# Side-chain replacements in a minibinder for a Sphingomonas STAS/SEC14 protein

The target was a STAS/SEC14 domain-containing protein from Sphingomonas.

Target sequence: MYSIVFRPELNLLDIAWTGLMTETMARAYVEEGQARFRRSGFRAGYRFRLDLSQVHVPPPASVELILAGLSDVPRAGRIAVVTTSTITRLQIRRMLPRPYVVVFDTAEGALAWLVGSPSAEIAA

Starting binder sequence: SKADLVQAIAENIDEIDEDPGMTPAEKVSAFKEMLNAIDANGLTSPKAKRLRRRLLRLIAYWKARI

The predicted pose of the binder on its target:
């Protein structure tokens, strides 16, 4: 299951996943994500919080499907990924090896870094 | 479904074991997490049991290399 929330007052895309990211759900998420971006008015450089703290072992094929399917949407300026899972951290490091992608243990820490806290701590 | 989770674990085992950018400690931590997922979700199919045995072997192998 997933939720997609645009918060224009913060220039923030706020996304959460729970459970297993099946290929069926990944395809639905890509379709909805593309449609929601077209309506959002968001331009490249927005803030992105991706909460993966409640996902089960993410299937690599589903992650690849999502990355490919959303490759043409406007690029985030910063992506904060929320997880304490070693598996998820390693997947993010392999698939999103960008300096603007940072992993956090908590959603609160992720938000603080995205809105420009003086200090952002990088988990692992 | 349970079968989908078993498949996701199988795919992750291969990717993690083969990744030269991961330290032995990182691999052990990831494999332990998968072992816990098998047990916590009641994954008891023949494939899940084979993955569980493979995970125990991989944990011992990489732990020796920390």
């Amino acid at each position: 299951m997933y939720s997609i929330v645009f918060r224009p007052e913060l220039n923030l895309l706020d996304i959460a996943w729970t459970g297993l990211m099946t290929e069926t759900m990944a395809r639905a998420y890509v379709e909805e994500g593309q449609a929601r971006f077209r309506r959002s008015g968001f331009r490249a450089g927005y803030r992105f919080r991706l909460d993966l703290s409640q996902v089960h072992v993410p299937p690599p094929a589903s992650v690849e499907l999502i990355l490919a399917g959303l490759s043409d949407v406007p690029r985030a300026g910063r992506i904060a990924v929320v997880t304490t899972s070693t598996i998820t951290r390693l997947q993010i490091r392999r698939m999103l090896p960008r300096p603007y992608v940072v992993v956090f243990d908590t959603a609160e820490g992720a938000l603080a870094w995205l809105v420009g806290s003086p200090s952002a701590e990088i988990a692992a | 479904s349970k079968a989908d989770l078993v498949q996701a674990i199988a795919e992750n085992i291969d990717e993690i074991d083969e990744d030269p950018g991961m330290t032995p400690a990182e691999k052990v931590s990831a494999f332990k997490e998968m072992l816990n997922a098998i047990d916590a979700n009641g994954l008891t199919s023949p494939k899940a049991k084979r993955l569980r045995r493979r995970l125990l072997r991989l944990i011992a192998y990489w732990k020796a290399r920390i």

Every structure and binding outcome described here was computed rather than measured.

## The binder's two helices

The first step altered the binder by M22Y and E33G. Its loop residue M22 had rested on target L90, while E33, in helix 2, had hydrogen-bonded to target S85 and the backbone of T86 and I87. The predicted grip was greatly loosened, and the start remained the running best. No reliable bound arrangement emerged. Glycine cannot make those side-chain hydrogen bonds, a plausible cause, although the tyrosine may also have fitted poorly.

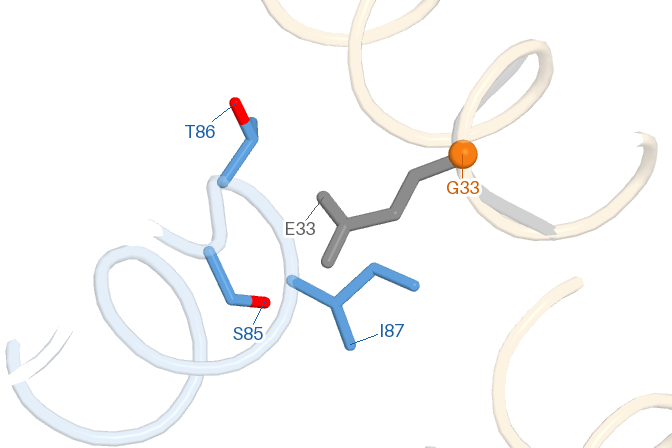
E33G overlaid on the starting pose by target S85, T86 and I87, with the old side chain gray, the new residue orange and target residues blue. Throughout, dashed lines are the polar contacts of just the one model drawn; only those that persist from model to model count as bonds in the text.

D4I and I9R changed helix 1, where D4 had grazed target L20 and T22, and I9 had lain against target V57. The pair weakened predicted binding sharply and was dropped. I4 met target L20, and R9 added a hydrogen bond to the V57 backbone, but binder N12 lost target P60 and Q91. Accommodating a long, charged side chain may have shifted the helix.

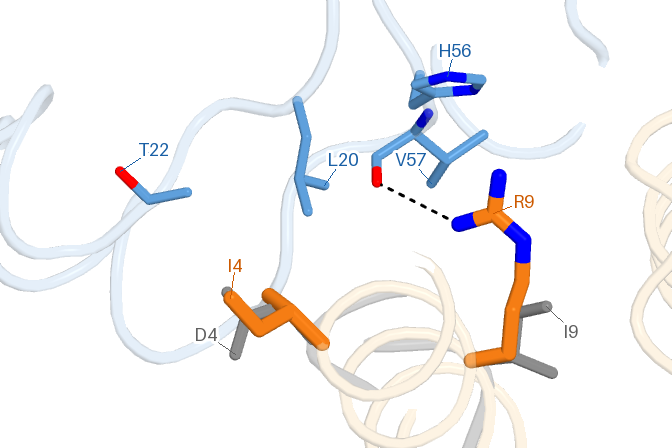
I9R and D4I near target L20, T22, H56 and V57.

I16V and M34L concerned target I87, which I16 had brushed from helix 1 and M34 had pressed against from helix 2. The model returned essentially unaltered binding, and neither was kept. V16 stayed marginal, while L34 reached target V57 as well as I87. Both replacements preserved hydrophobic character, which probably explains the tolerance.

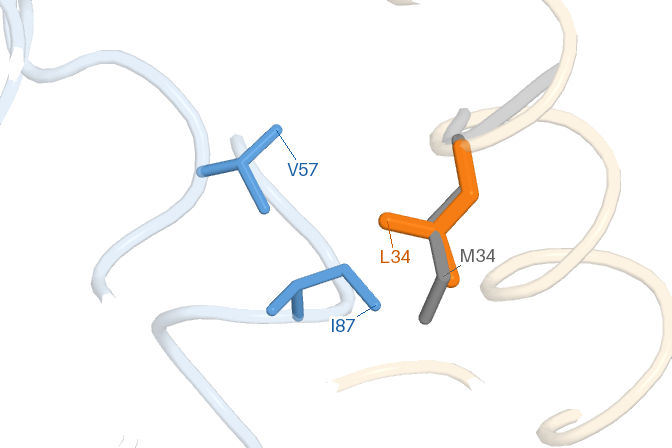
M34L with target V57 and I87.

E26Y and E33L replaced two acids in helix 2. E26 had leaned on target L90 and formed a salt bridge with R93, and E33 had bonded to the target's S85–I87 stretch. Upon these replacements, the complex was predicted to form far less readily, so both were discarded. The binder could not be placed with confidence, perhaps because two polar anchors had gone at once.

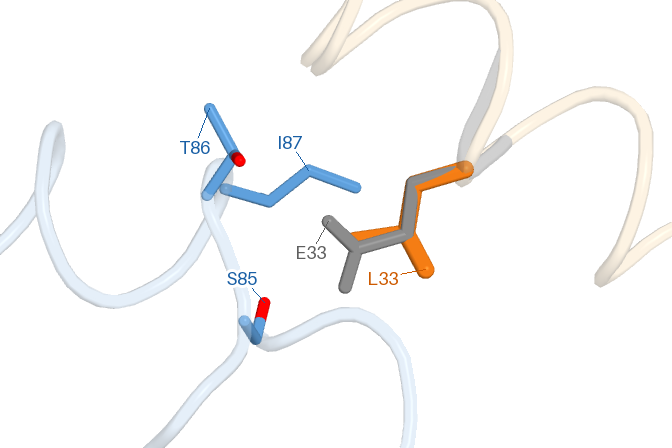
E33L overlaid on the starting pose by target S85, T86 and I87.

S1V changed the binder's first residue, which had skimmed target L20, and E33H changed the partner of target S85–I87. In the calculations, the pair appeared to compromise binding severely and was set aside. No dependable complex resulted. Histidine can form hydrogen bonds, but its ring may be a poor stand-in for a flexible, charged glutamate.

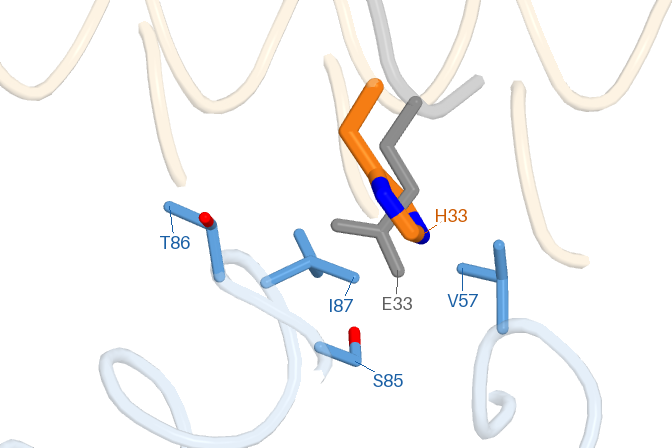
E33H with target V57, S85, T86 and I87.

## The connecting loop and the interface edges

The binder was next altered by D4L and D19W. D4 had made glancing contact with target L20 and T22, as had the loop's D19 with target R94. The modelled grip stayed about as it was, and the start was retained. L4 remained peripheral, whereas W19 spread over target L90, R93 and R94. The contacts did not explain why that extra packing brought no gain.

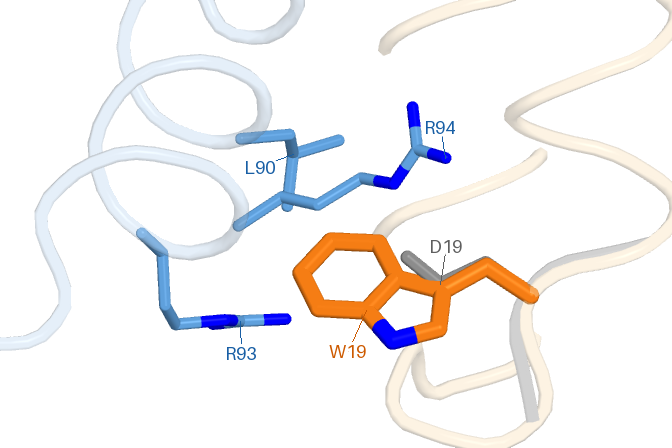
D19W with target L90, R93 and R94.

E11D shortened a helix 1 side chain that had rested on target P60, and N41F enlarged one in helix 2 that had scarcely reached target H56. Together they strengthened predicted binding, and this variant became the running best. D11 kept the P60 contact, and F41 settled against H56. An aromatic ring can pack well on histidine and a shorter acid has less flexibility to lose, so either replacement could have helped.

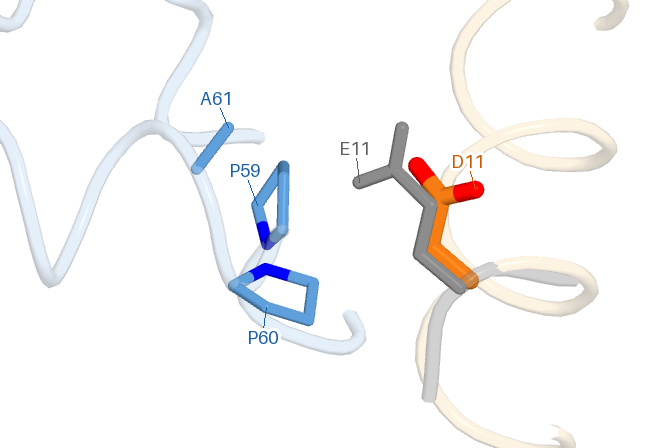
E11D beside target P59, P60 and A61.

E15D and E33K followed. In helix 1, E15 had touched target P60 and paired with R94, while lying near the like-charged target E64; E33 had held target S85–I87. The model reported heavily impaired binding, and the running best stood. No trustworthy placement was found. Lysine reverses the charge at position 33 and cannot accept hydrogen bonds with its side chain, while the shorter D15 may have fallen short of R94.

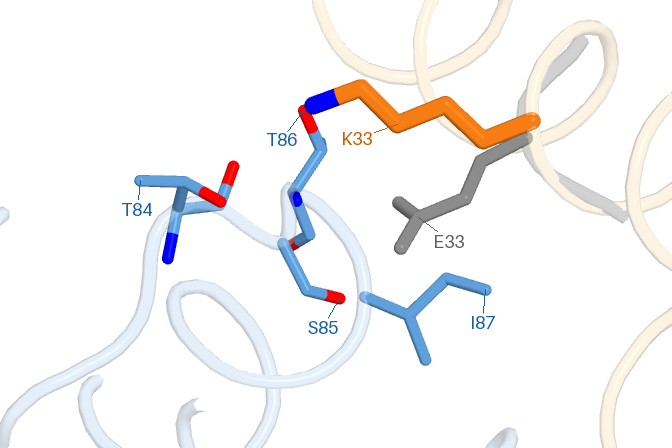
E33K overlaid on the running best's pose by target T84, S85, T86 and I87.

D19Y and E26Q removed two binder charges facing target arginines: D19 had grazed R94, and E26 had engaged R93 along with L90. With these replacements, the modelled complex formed far less readily, and neither was adopted. Y19 lay against R94, but Q26 only brushed target T86, and binder E33 lost its bond to the target I87 backbone. Since another aromatic residue had been tolerated at position 19, the loss of E26 was the likelier cause.

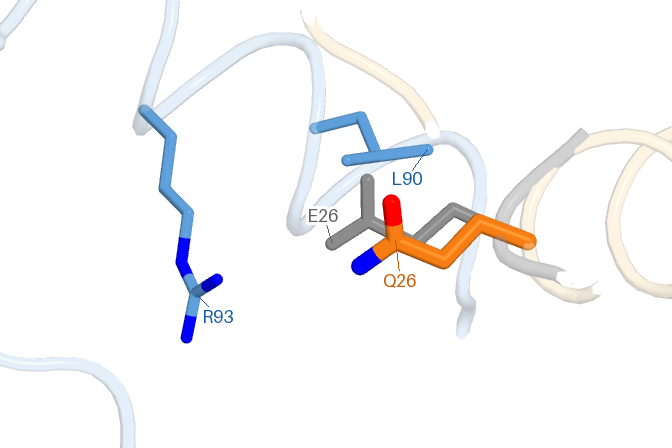
E26Q with target L90 and R93.

## Helix 1 and the target's proline-rich stretch

D4Y and A8Q enlarged binder residues that had, respectively, skimmed target L20 and sat against target P59. According to the prediction, they appeared to undermine binding badly, and both were abandoned. The binder's position became uncertain. Glutamine may have needed more room than the proline allowed, although the tyrosine could have shared the blame.

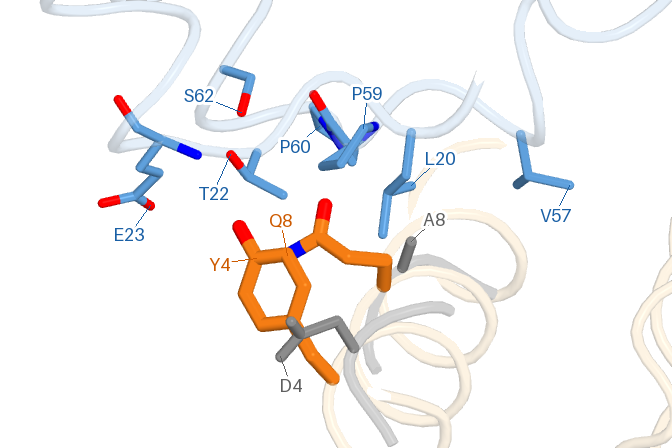
A8Q and D4Y overlaid on the running best's pose near target L20, T22, V57, P59 and P60.

The binder then received D11I, at its contact with target P60, and E33I, at its contact with target S85–I87. Its predicted grip was much loosened, leaving the running best in place. No convincing bound structure was obtained. An isoleucine side chain offers no hydrogen bonds, so position 33 was again a reasonable suspect.

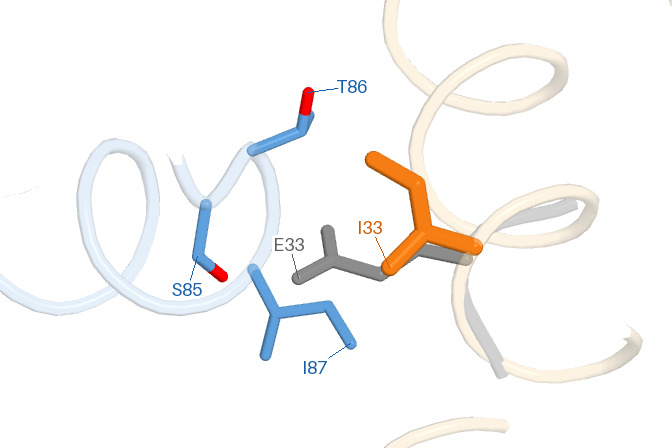
E33I overlaid on the running best's pose by target S85, T86 and I87.

D11R and E15R reversed two helix 1 charges. Both old residues had touched target P60, and E15 had also paired with target R94. The replacements greatly weakened computed binding and were not kept. No well-defined complex emerged. Repulsion from R94 or crowding by two long side chains could have been responsible.

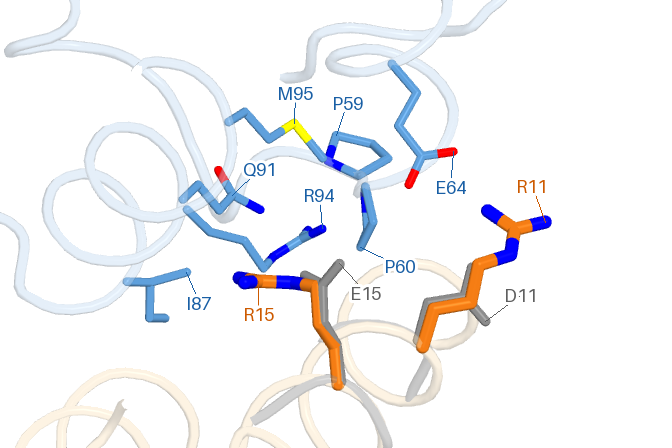
E15R and D11R overlaid on the running best's pose near target P60, E64, Q91 and R94.

N12H and A37M involved both helices. N12 had touched target V57 and P60 and hydrogen-bonded to Q91 and the P58 backbone, while A37 had hardly reached V57. The model indicated strongly impaired binding, so the pair was rejected. H12 kept the backbone bond, lost the Q91 bond and packed against target I87 and Q91, and M37 met target H56 and V57. Binder D19 gained a salt bridge to target R94, but binder L5 and I9 left V57, and S29 lost its packing on target T86. The added bulk may have displaced existing contacts.

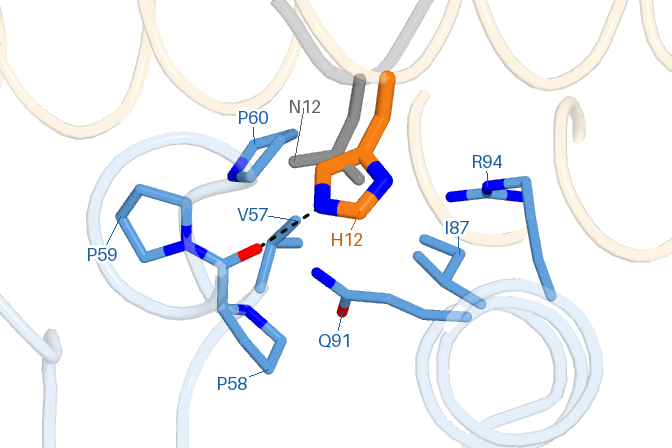
N12H among target V57, P58, P60, I87 and Q91.

E15P removed the binder acid that had touched target P60 and paired with R94 near E64, and M22A trimmed the loop residue resting on target L90. Upon these replacements, the complex was predicted to form far more readily, and both entered the running best. P15 only grazed R94, and A22 still touched L90. Binder I16 now packed against target I87 and L90, and D19 against R94, although hydrogen bonds from N12 to target Q91 and from E33 to the I87 backbone were lost. Smaller side chains may have let this region sit closer, and relief of repulsion from E64 may have helped, but neither replacement was tested alone.

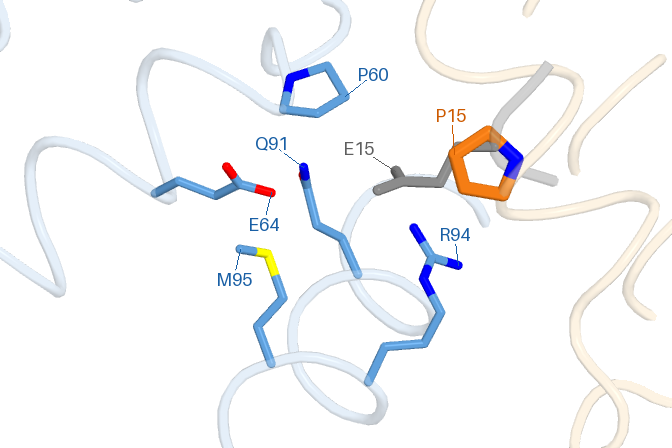
E15P with target P60, E64, Q91, R94 and M95.

## The surfaces facing target V57 and T86

A30G and F41N changed helix 2, where A30 had nestled against target T86 and I87, and F41 against target H56. In the model, the pair appeared roughly neutral, so A30 and F41 stayed. Both new residues made only faint contact, and binder L5 left target V57. This suggested that the F41 ring was not essential, despite its presence in an earlier gain.

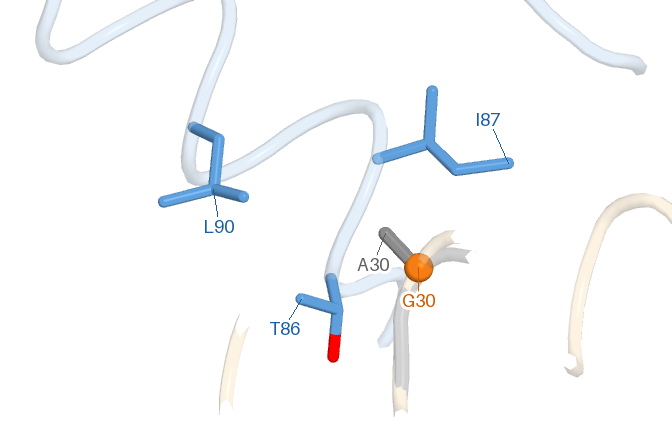
A30G with target T86, I87 and L90.

Helix 1 was altered by I9M and D11S, at residues that had touched target V57 and P60, respectively. The expected grip remained much the same, and neither was carried forward. M9 and S11 kept those partners, although binder L5 lost target V57, I16 lost target L90, and E33 lost a hydrogen bond to target T86. Methionine probably preserved the hydrophobic role of position 9, and position 11 seemed not to require a charge.

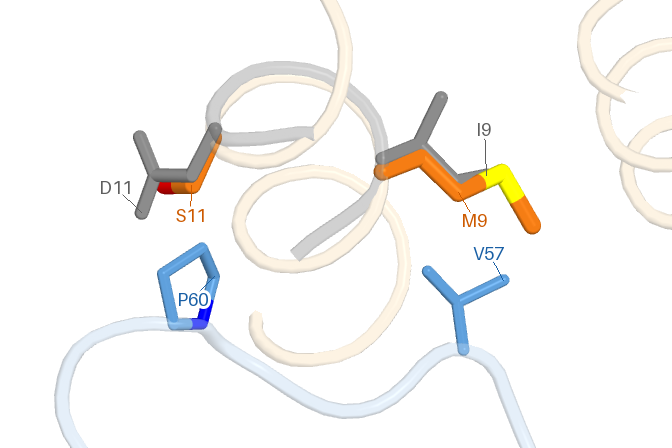
I9M and D11S with target V57 and P60.

E26Y replaced the binder's partner for target L90 and R93, and F41R its partner for target H56. They weakened predicted binding by a wide margin and were dropped. Y26 lay on target T86 and L90 without the salt bridge, and R41 hydrogen-bonded to H56. The missing charge pair was a likely cause, consistent with the other E26 variants, though R41 may have contributed.

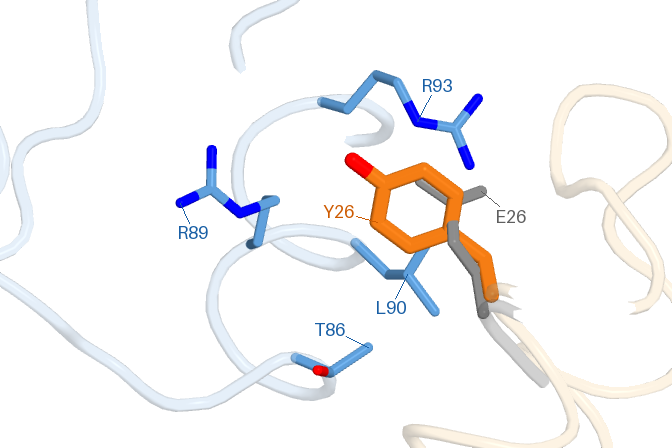
E26Y with target T86, R89, L90 and R93.

A30L enlarged the binder residue tucked against target T86 and I87, and E33Q neutralized the one bonded to target S85 and T86. The model gave severely impaired binding, and the running best was unchanged. No credible docking emerged. Glutamine has nearly the shape of glutamate, so the charge itself may have mattered, but leucine could equally have crowded the interface.

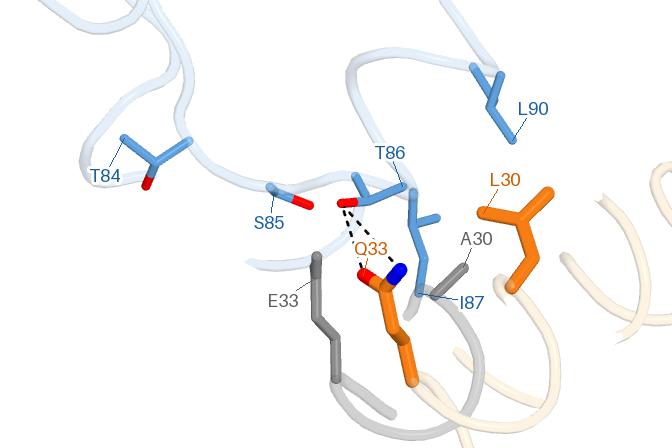
E33Q and A30L overlaid on the running best's pose by target S85, T86, I87 and L90.

## The whole interface

The best design overall carried E11D, E15P, M22A and N41F. It was predicted to bind far better than the start, with a confidently modelled interface.

Final binder sequence: SKADLVQAIADNIDPIDEDPGATPAEKVSAFKEMLNAIDAFGLTSPKAKRLRRRLLRLIAYWKARI

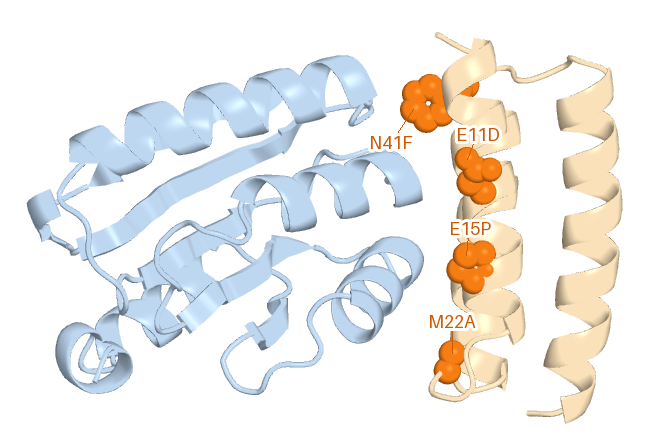
The final complex, with the target pale blue, the binder pale orange and the side chains changed by E11D, E15P, M22A and N41F as orange spheres.

The predictions favored two glutamates on the binder: E33, hydrogen-bonded to target S85 and T86 at the start of a helix, and E26, paired with target R93. Every variant lacking either fared far worse, although each also carried a second replacement. Hydrophobic binder residues supplied the packing, with L5 and I9 on target V57, A8 on target P59, and I16, A30 and M34 around target I87. Binder N12 bonded to the target P58 backbone, the G21 backbone bonded to target R93, and D19 formed a salt bridge with target R94.

The models also preferred binder P15 and A22 together, and tolerated some variation at positions 11, 19 and 41. They disfavored combinations that put arginine at binder positions 9, 11, 15 or 41, or added bulk at 8, 12, 30 or 37. Overall, they favored a close fit that kept both glutamates over larger side chains that merely added contacts.